Designing an antibody against a DUF5615 family PIN-like protein

The target is a DUF5615 family PIN-like protein, or possibly one domain of it.

Target sequence: MRPIIWQTKTSFIGEFVRWLADECVSFSLVREFRRVGHDMHYVAEFAASVSDTEVIALASREGRLLLTADKDFGELVFRRGQVVPGLVLLRIDPGNGALVWARLLEAINQFGEGLFGRYVVVDEIRFRSRSL

Starting antibody Fv: VH: EVQLQESGPSLVKPSQTLSLTCSVTGDSITGAEWSWIRKFPGNKLEYMGYITYDGGTNYHPSLKSRISITRDTSKNQHYLQLSSVTTEDTATYYCANGADEYWGEGTLVTVSA VL: DIVLTQSPATLSVTPGDSVSLSCRASQSIDSELHWYQQKSHESPRLLIKYASISESGIPSRFSGSGSGTDFTLSINSVETEDFGMYFCQQEENPPTTFGGGTKLEIK

Computed backbone of the complex, before any changes:
């Protein structure tokens, strides 16, 4: 049986990852993910106001990686024990939107399927991660 | 490279439904949304709405009661329908894809009696 | 809806002049603003993404700046091929919206 990381890396280039983006994520970033082929659901398109807890529940129910810039999700997951398939937190200056996409591409390339089961914080310089 | 071409009638009478087709050739971006934009006389642009890869639609609130965007993936085509048109719907209509990276040539639709 | 207000509506200049076009958002859109050019008989062309990042193949005389609510497109030493319409577009929230446009015309 091939290692799952190897299949994910090979399939990741040719297969789409399933995401849920919180409303704090810009539409332009969502469009970048979709343009390159990711399956991204976006809270701003179907929900006028949902709680962070409801967003986590949706990500968990649908098996989607949660993408957010709202640090409160980290607290909900680690300190309040809410379950999510994977969490990617953006900590990049919002005035530097082009860098956000570049850094997310690097995170996807580096972690691959390893994003599932992990909390990854993405800033301008480094990735910080821990197991969920 | 993706190429987009709008087609449909250039003249529509008030109260009728405007129907346009966007035909796509080349390697389409299947994950991206497909959009309709129009430019009025006087050069104002309005983003009318889009349809996502999974069929979800999002429309400009002022058009929500009259607009429909649909697709036929087997024909590589997207469609705009705008019902109950008035002379104020006279515009050049564009389709776009790839986060608005690729635009069609545009088609002028005149609404007049 | 996020309203984008462009000014001036028309800008008459002589080739060689340097100009600035303004776009103001009704609420903060961070850096989620793009600039398009549309010449007569052409489809809109993307010039600048994320307020300040030039697209590939765009002449260096075009530059963008700003964040939050106030954005500027600058053209240093306008050339004859630069005349036409310029639009700003926000992509912070769907549906995306455009400004009313600035017409750059020869004096």
């Amino acid at each position: 049986m091939r290692p799952i990381i190897w299949q994910t890396k090979t399939s990741f280039i040719g297969e789409f990852v399933r995401w849920l983006a919180d409303e704090c994520v810009s539409f332009s970033l969502v469009r970048e993910f979709r343009r390159v082929g990711h399956d991204m659901h976006y809270v701003a398109e179907f929900a006028a106001s949902v709680s962070d807890t409801e967003v986590i529940a949706l990500a968990s129910r649908e098996g989607r990686l949660l993408l957010t810039a709202d640090k409160d999700f980290g607290e909900l997951v680690f300190r309040r024990g809410q379950v999510v398939p994977g969490l990617v937190l953006l900590r990049i200056d919002p005035g530097n939107g082009a860098l956000v996409w570049a850094r997310l591409l690097e995170a996807i390339n580096q972690f691959g399927e390893g994003l599932f089961g992990r909390y990854v914080v993405v800033d301008e310089i480094r990735f910080r991660s821990r197991s969920l | 490279e993706v190429q987009l071409q709008e087609s449909g009638p250039s003249l529509v009478k008030p109260s009728q439904t405007l129907s346009l087709t966007c035909s796509v050739t080349g390697d389409s971006i299947t994950g991206a949304e497909w959009s309709w934009i129009r430019k009025f006389p006087g050069n104002k642009l309005e983003y009318m709405g889009y349809i996502t890869y999974d069929g979800g639609t999002n429309y400009h609130p002022s058009l929500k009661s009259r607009i429909s965007i649909t697709r036929d993936t087997s024909k590589n085509q997207h469609y705009l329908q705008l019902s109950s048109v008035t002379t104020e719907d006279t515009a050049t209509y564009y389709c776009a894809n790839g986060a608005d990276e690729y635009w069609g040539e545009g088609t002028l639709v005149t609404v007049s009696a | 809806d996020i309203v984008l207000t462009q000014s001036p509506a028309t800008l008459s200049v002589t080739p060689g002049d340097s100009v600035s076009l303004s776009c103001r958002a009704s609420q903060s859109i961070d850096s989620e603003l793009h600039w398009y050019q549309q010449k007569s008989h052409e489809s809109p062309r993307l010039l600048i993404k994320y307020a300040s990042i030039s697209e590939s193949g765009i002449p260096s005389r075009f530059s963008g700046s700003g964040s939050g609510t106030d954005f500027t497109l600058s053209i240093n030493s306008v050339e004859t091929e630069d005349f036409g319409m310029y639009f700003c577009q926000q992509e912070e929230n769907p549906p995306t919206t455009f400004g009313g446009g600035t017409k750059l015309e020869i004096k």

The site spans a helical stretch around Phe27 to Arg35, a strand from Asp39 to Tyr42, nearby Glu45, and Pro94 to Ala98. Antibody residues are marked HC (heavy chain) or LC (light chain) and numbered sequentially along each; unmarked residues are the target's. All structures and outcomes here are model predictions, and experiments might disagree. Each trial modifies the template, the best design so far.

1. What follows from HC p.Gly31Pro and HC p.Asp54Asn? The glycine grazes Arg34, and the aspartate hydrogen-bonds to His41. A large loss is predicted, and the variant cannot be placed reliably. Proline may strain CDR-H1, or the lost charge may matter.

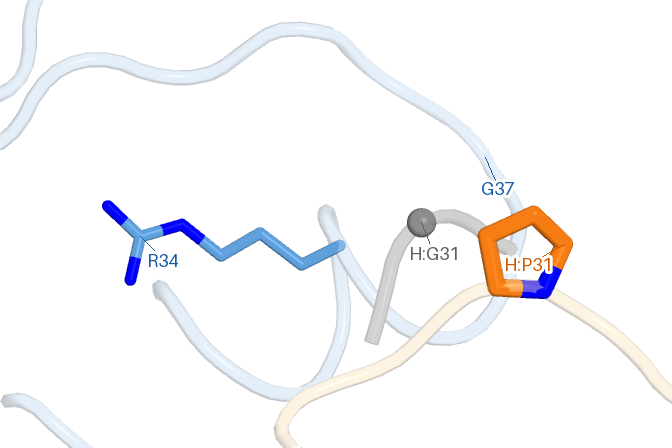
HC p.Gly31Pro, overlaid on the template's pose near Arg34 and Gly37, with the old residue gray, the new orange and the target's residues blue. In every panel, a dashed line is a polar contact in that particular model; the discussion ignores those that don't recur across predictions.

2. How do LC p.Tyr50Gly and LC p.Thr96Asp fare? The tyrosine lies against Ser28, Gly97 and Ala98 and hydrogen-bonds to Glu32; the threonine brushes Arg31. The modelled interface deteriorates sharply, leaving no dependable pose. Removing such a well-connected ring is a plausible cause, though the added charge could contribute.

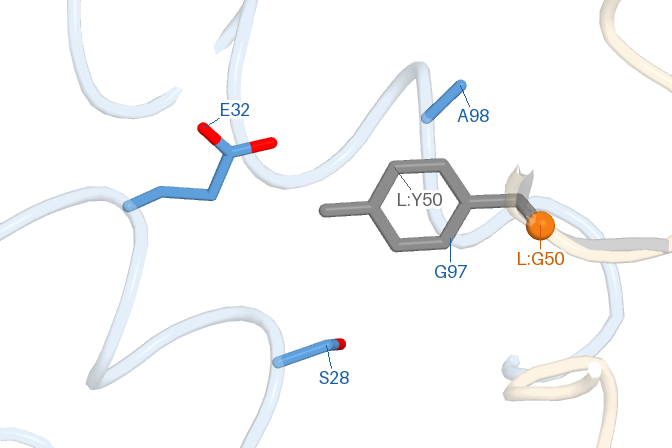
LC p.Tyr50Gly, overlaid on the template's pose beside Ser28, Glu32, Gly97 and Ala98.

3. What does LC p.Glu91Asp do? This CDR-L3 glutamate forms a salt bridge with Arg31 and a backbone hydrogen bond with Ser28, nestling against both. The substitution is predicted to be beneficial and enters the template. Aspartate keeps those contacts and adds hydrogen bonds to Ser28, although HC Tyr47 loses its bond to Arg31. The shorter acid probably fits this spot better.

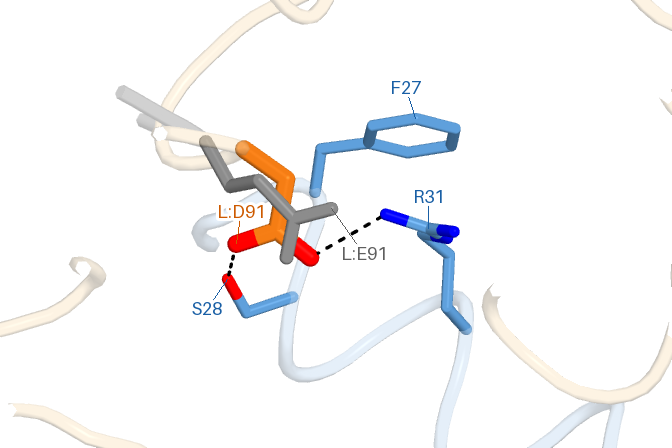
LC p.Glu91Asp with Phe27, Ser28 and Arg31.

4. What about HC p.Tyr50Ser with LC p.Tyr50His? The HC tyrosine contacts Phe27 and hydrogen-bonds to Glu45; the LC tyrosine covers Ser28, Glu32, Gly97 and Ala98. This variant is expected to be a far weaker binder, and its placement is uncertain. Neither replacement has tyrosine's reach, so either could be responsible.

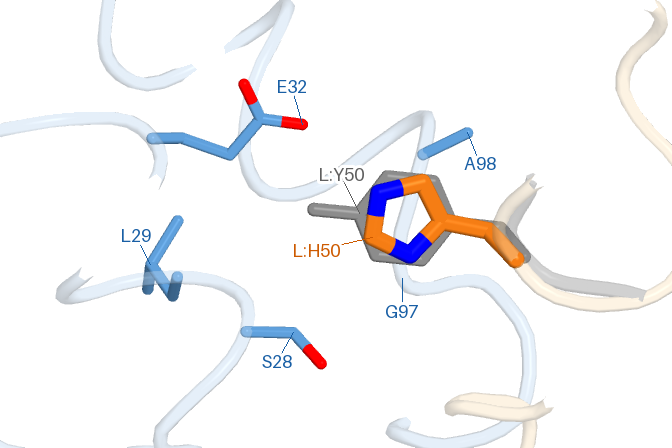
LC p.Tyr50His, overlaid on the template's pose near Ser28, Glu32, Gly97 and Ala98.

5. Where do HC p.Thr52Leu and LC p.Thr96Val lead? The HC threonine skims Arg34 and Glu45, the LC threonine Arg31. The modelled interface improves, and both are kept. Leucine rests on Arg34 and valine on Phe27. This nonpolar packing may outweigh the contacts lost from HC Ile29 to Arg35, HC Asp54 to His41 and LC Ile53 to Ala98.

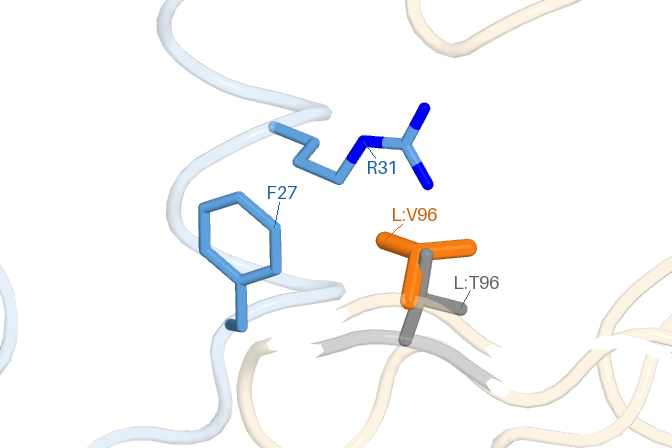
LC p.Thr96Val with Phe27 and Arg31.

6. What comes of LC p.Glu55Met and LC p.Glu92Lys? LC Glu55 has no lasting target contact, while LC Glu92 bonds to Phe27 backbone to backbone. The result is a predicted gain, so the template takes both. The contacts are unchanged and do not explain it.

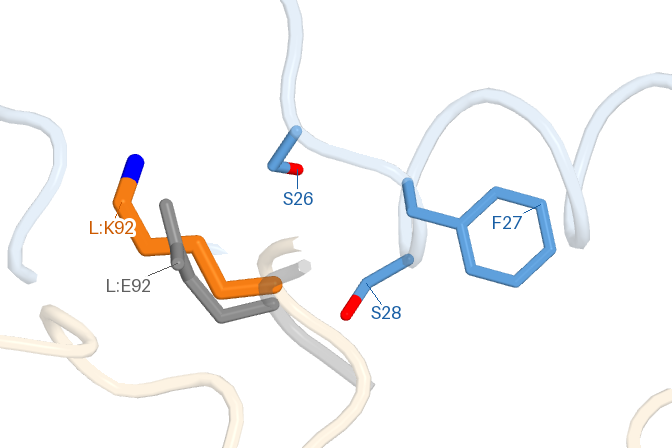
LC p.Glu92Lys with Ser26, Phe27 and Ser28.

7. How do HC p.Thr30Arg and HC p.Glu101Asp compare? The threonine grazes Trp6, and the glutamate has no steady partner in this template. The pair is predicted to be neutral and is left out. Arginine forms a salt bridge with Glu15 and aspartate with Arg35, while LC Asp91 loses some bonding to Ser28. Exposed salt bridges often add little, because water competes for the charges.

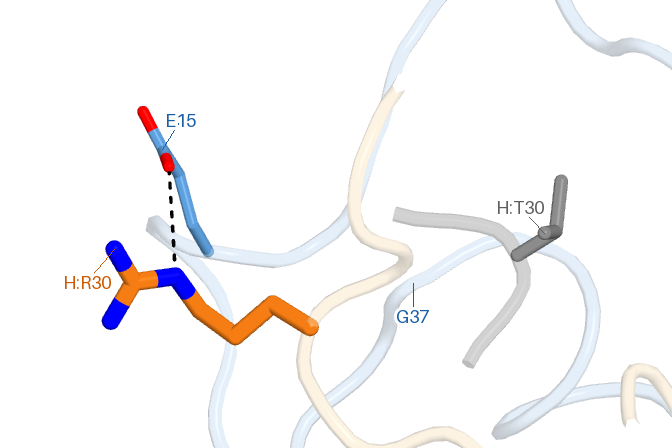
HC p.Thr30Arg near Glu15 and Gly37, with the template overlaid on the new pose.

8. What happens with HC p.Ile29Val and LC p.Pro94Ser? The isoleucine only brushes Arg35; the proline sits against Phe27 and Tyr42. The prediction is essentially unchanged, so the template stands. The pose shifts: valine settles against Arg35, while serine leaves Tyr42 and scarcely reaches Phe27. The packing gained and lost may cancel.

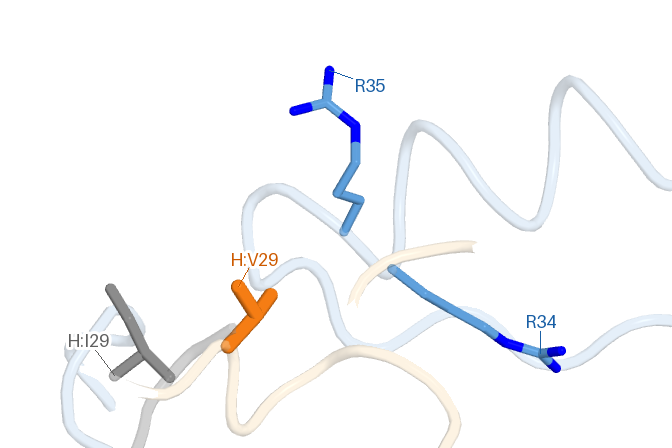
HC p.Ile29Val near Arg34 and Arg35, with the template overlaid on the new pose.

9. What is the effect of HC p.Asp27Ile, LC p.Gln89Glu and LC p.Val96Phe? The aspartate makes no steady contact, the glutamine skims Arg31, and the valine meets Phe27. Together they are predicted to be strongly deleterious, with no trustworthy pose. Phenylalanine may crowd Phe27, or glutamate may bury a charge; the causes cannot be separated.

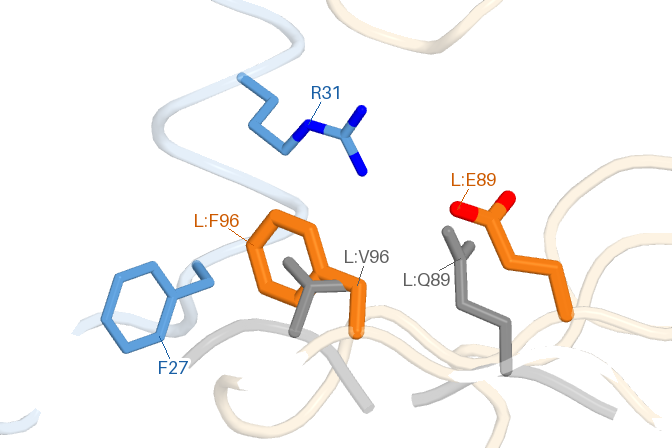
LC p.Val96Phe and LC p.Gln89Glu with Phe27 and Arg31.

10. How do HC p.Asp100Thr and LC p.Ser31Met play out? The CDR-H3 aspartate forms a salt bridge with Arg31, and the CDR-L1 serine hydrogen-bonds to the backbone of Gly95 and Gly97. A much weaker binder is expected. Threonine offers Arg31 only a hydrogen bond, and HC Glu33 loses its own salt bridge there. Methionine touches Gly95 but lacks serine's hydroxyl. Both polar losses probably count.

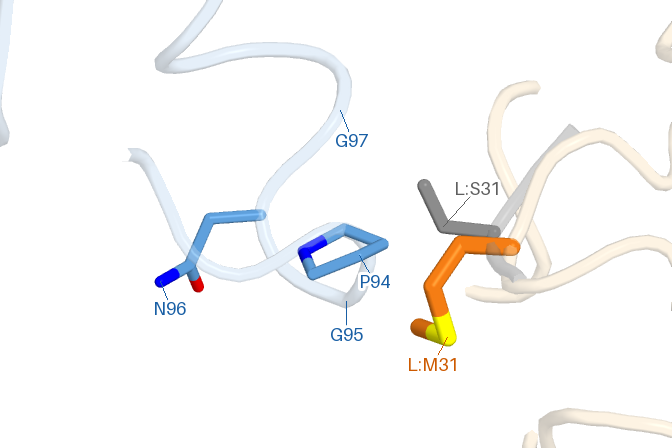
LC p.Ser31Met beside Pro94, Gly95, Asn96 and Gly97.

11. What does HC p.Ala32Tyr bring? The alanine lightly touches Arg34 and Arg35. It brings a predicted loss. The ring only skims those arginines and Gly37. HC Tyr53 gains contacts with Arg34 and Met40, while LC Asp91 loses some bonding to Ser28. The contacts give no clear explanation, though the bulk may be awkward here.

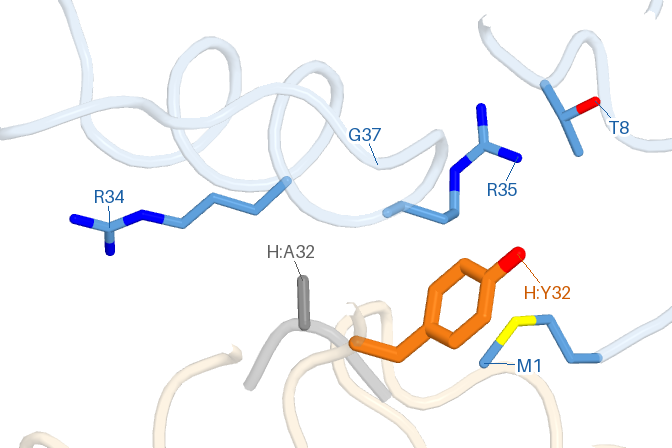
HC p.Ala32Tyr with Arg34, Arg35 and Gly37.

12. How about HC p.Asp27Ser, HC p.Asn58Tyr and LC p.Ser31Lys? The aspartate has no steady partner, the asparagine grazes Glu45, and the serine bonds to Gly95 and Gly97. The modelled interface deteriorates. In a shifted pose, the new serine brushes Trp6 and tyrosine leans on Glu45, but lysine hardly reaches Gly95. As with methionine, the hydrogen bonds to that loop disappear, which may explain the decline.

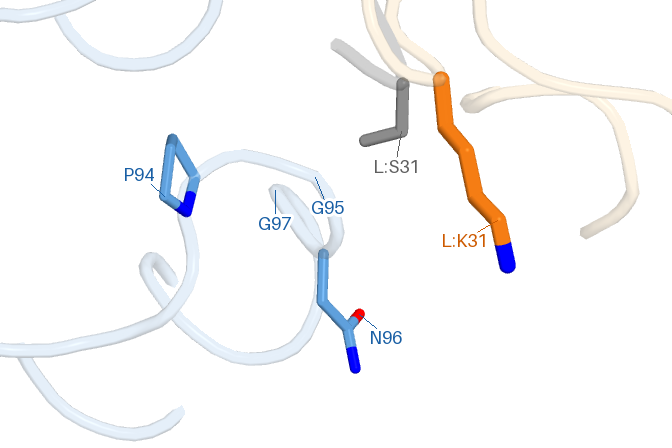
LC p.Ser31Lys beside Pro94, Gly95, Asn96 and Gly97.

13. What results from HC p.Gly26His and HC p.Ala99Trp? The glycine makes no steady contact, and the alanine lies against Arg31. The predicted loss is large. Histidine finds no partner; tryptophan contacts Arg31 and Arg35, but HC Tyr53 loses its hold on Asp39. The large ring may disturb the neighboring loops.

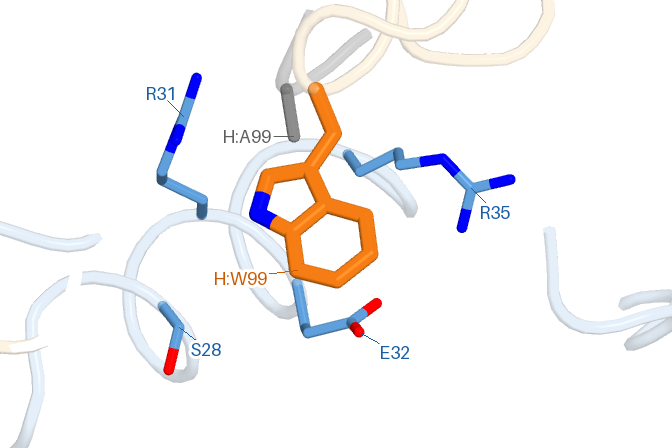
HC p.Ala99Trp with Ser28, Arg31, Glu32 and Arg35.

14. What do HC p.Gly56Arg, LC p.Glu32Asp and LC p.Ile53Thr do? The glycine has no lasting contact, the glutamate touches Ser28 and hydrogen-bonds to Ser26, and the isoleucine grazes Ala98. A stronger binder is expected, and all three are kept. Arginine lies against His41 despite the like charge of nearby Arg34, aspartate hydrogen-bonds to both serines, and threonine still grazes Ala98. Either new contact could help. LC Asp91 loses its extra Ser28 bonds, so these appear dispensable.

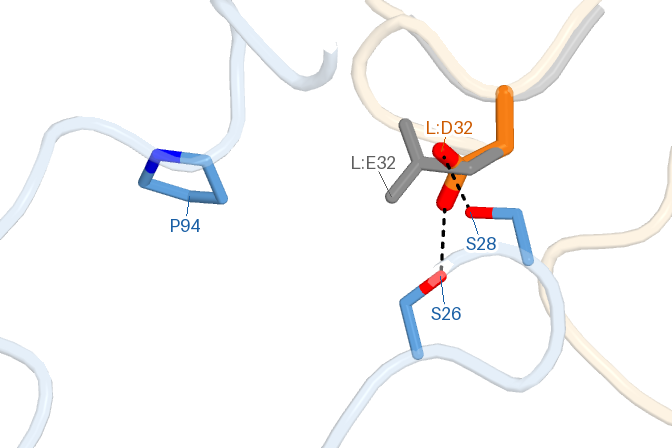
LC p.Glu32Asp with Ser26, Ser28 and Pro94.

The best design combines trials 3, 5, 6 and 14. It is predicted to bind far better than the start, with a confidently modelled interface.

Final sequence: VH: EVQLQESGPSLVKPSQTLSLTCSVTGDSITGAEWSWIRKFPGNKLEYMGYILYDGRTNYHPSLKSRISITRDTSKNQHYLQLSSVTTEDTATYYCANGADEYWGEGTLVTVSA VL: DIVLTQSPATLSVTPGDSVSLSCRASQSIDSDLHWYQQKSHESPRLLIKYASTSMSGIPSRFSGSGSGTDFTLSINSVETEDFGMYFCQQDKNPPVTFGGGTKLEIK

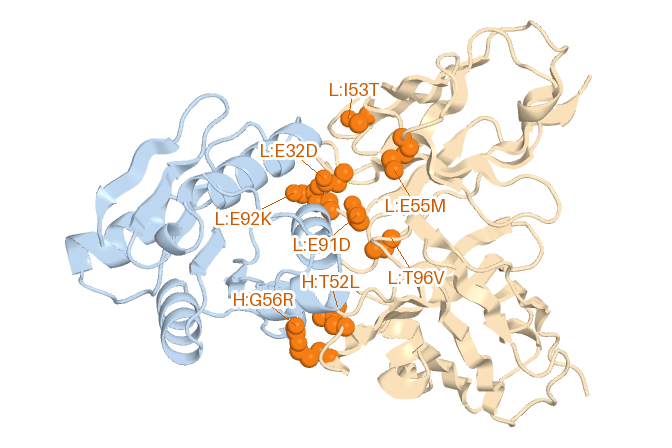
The final complex, with the target pale blue, the antibody pale orange and side chains that differ from the start as orange spheres.

For this target, the predictions favor acids around Arg31, supplied by HC Glu33, HC Asp100 and LC Asp91. Only the shorter acid at LC 91 shows a gain in isolation. Small polar groups appear to suit Ser26, Ser28 and the Gly97 backbone, as LC Asp32 and LC Ser31 illustrate. Tyrosines at HC 50, HC 53 and LC 50 provide packing and hydrogen bonds to Glu45, Asp39 and Glu32, respectively. Moderate nonpolar side chains, HC Leu52 and LC Val96, fit against Arg34 and Phe27.

The predictions discourage a bulky ring at HC 32. Less certainly, since these changes came in combinations, they argue against large rings at HC 99 or LC 96, proline at HC 31, long side chains at LC 31, removing the charge at HC 100, and replacing either position 50 tyrosine.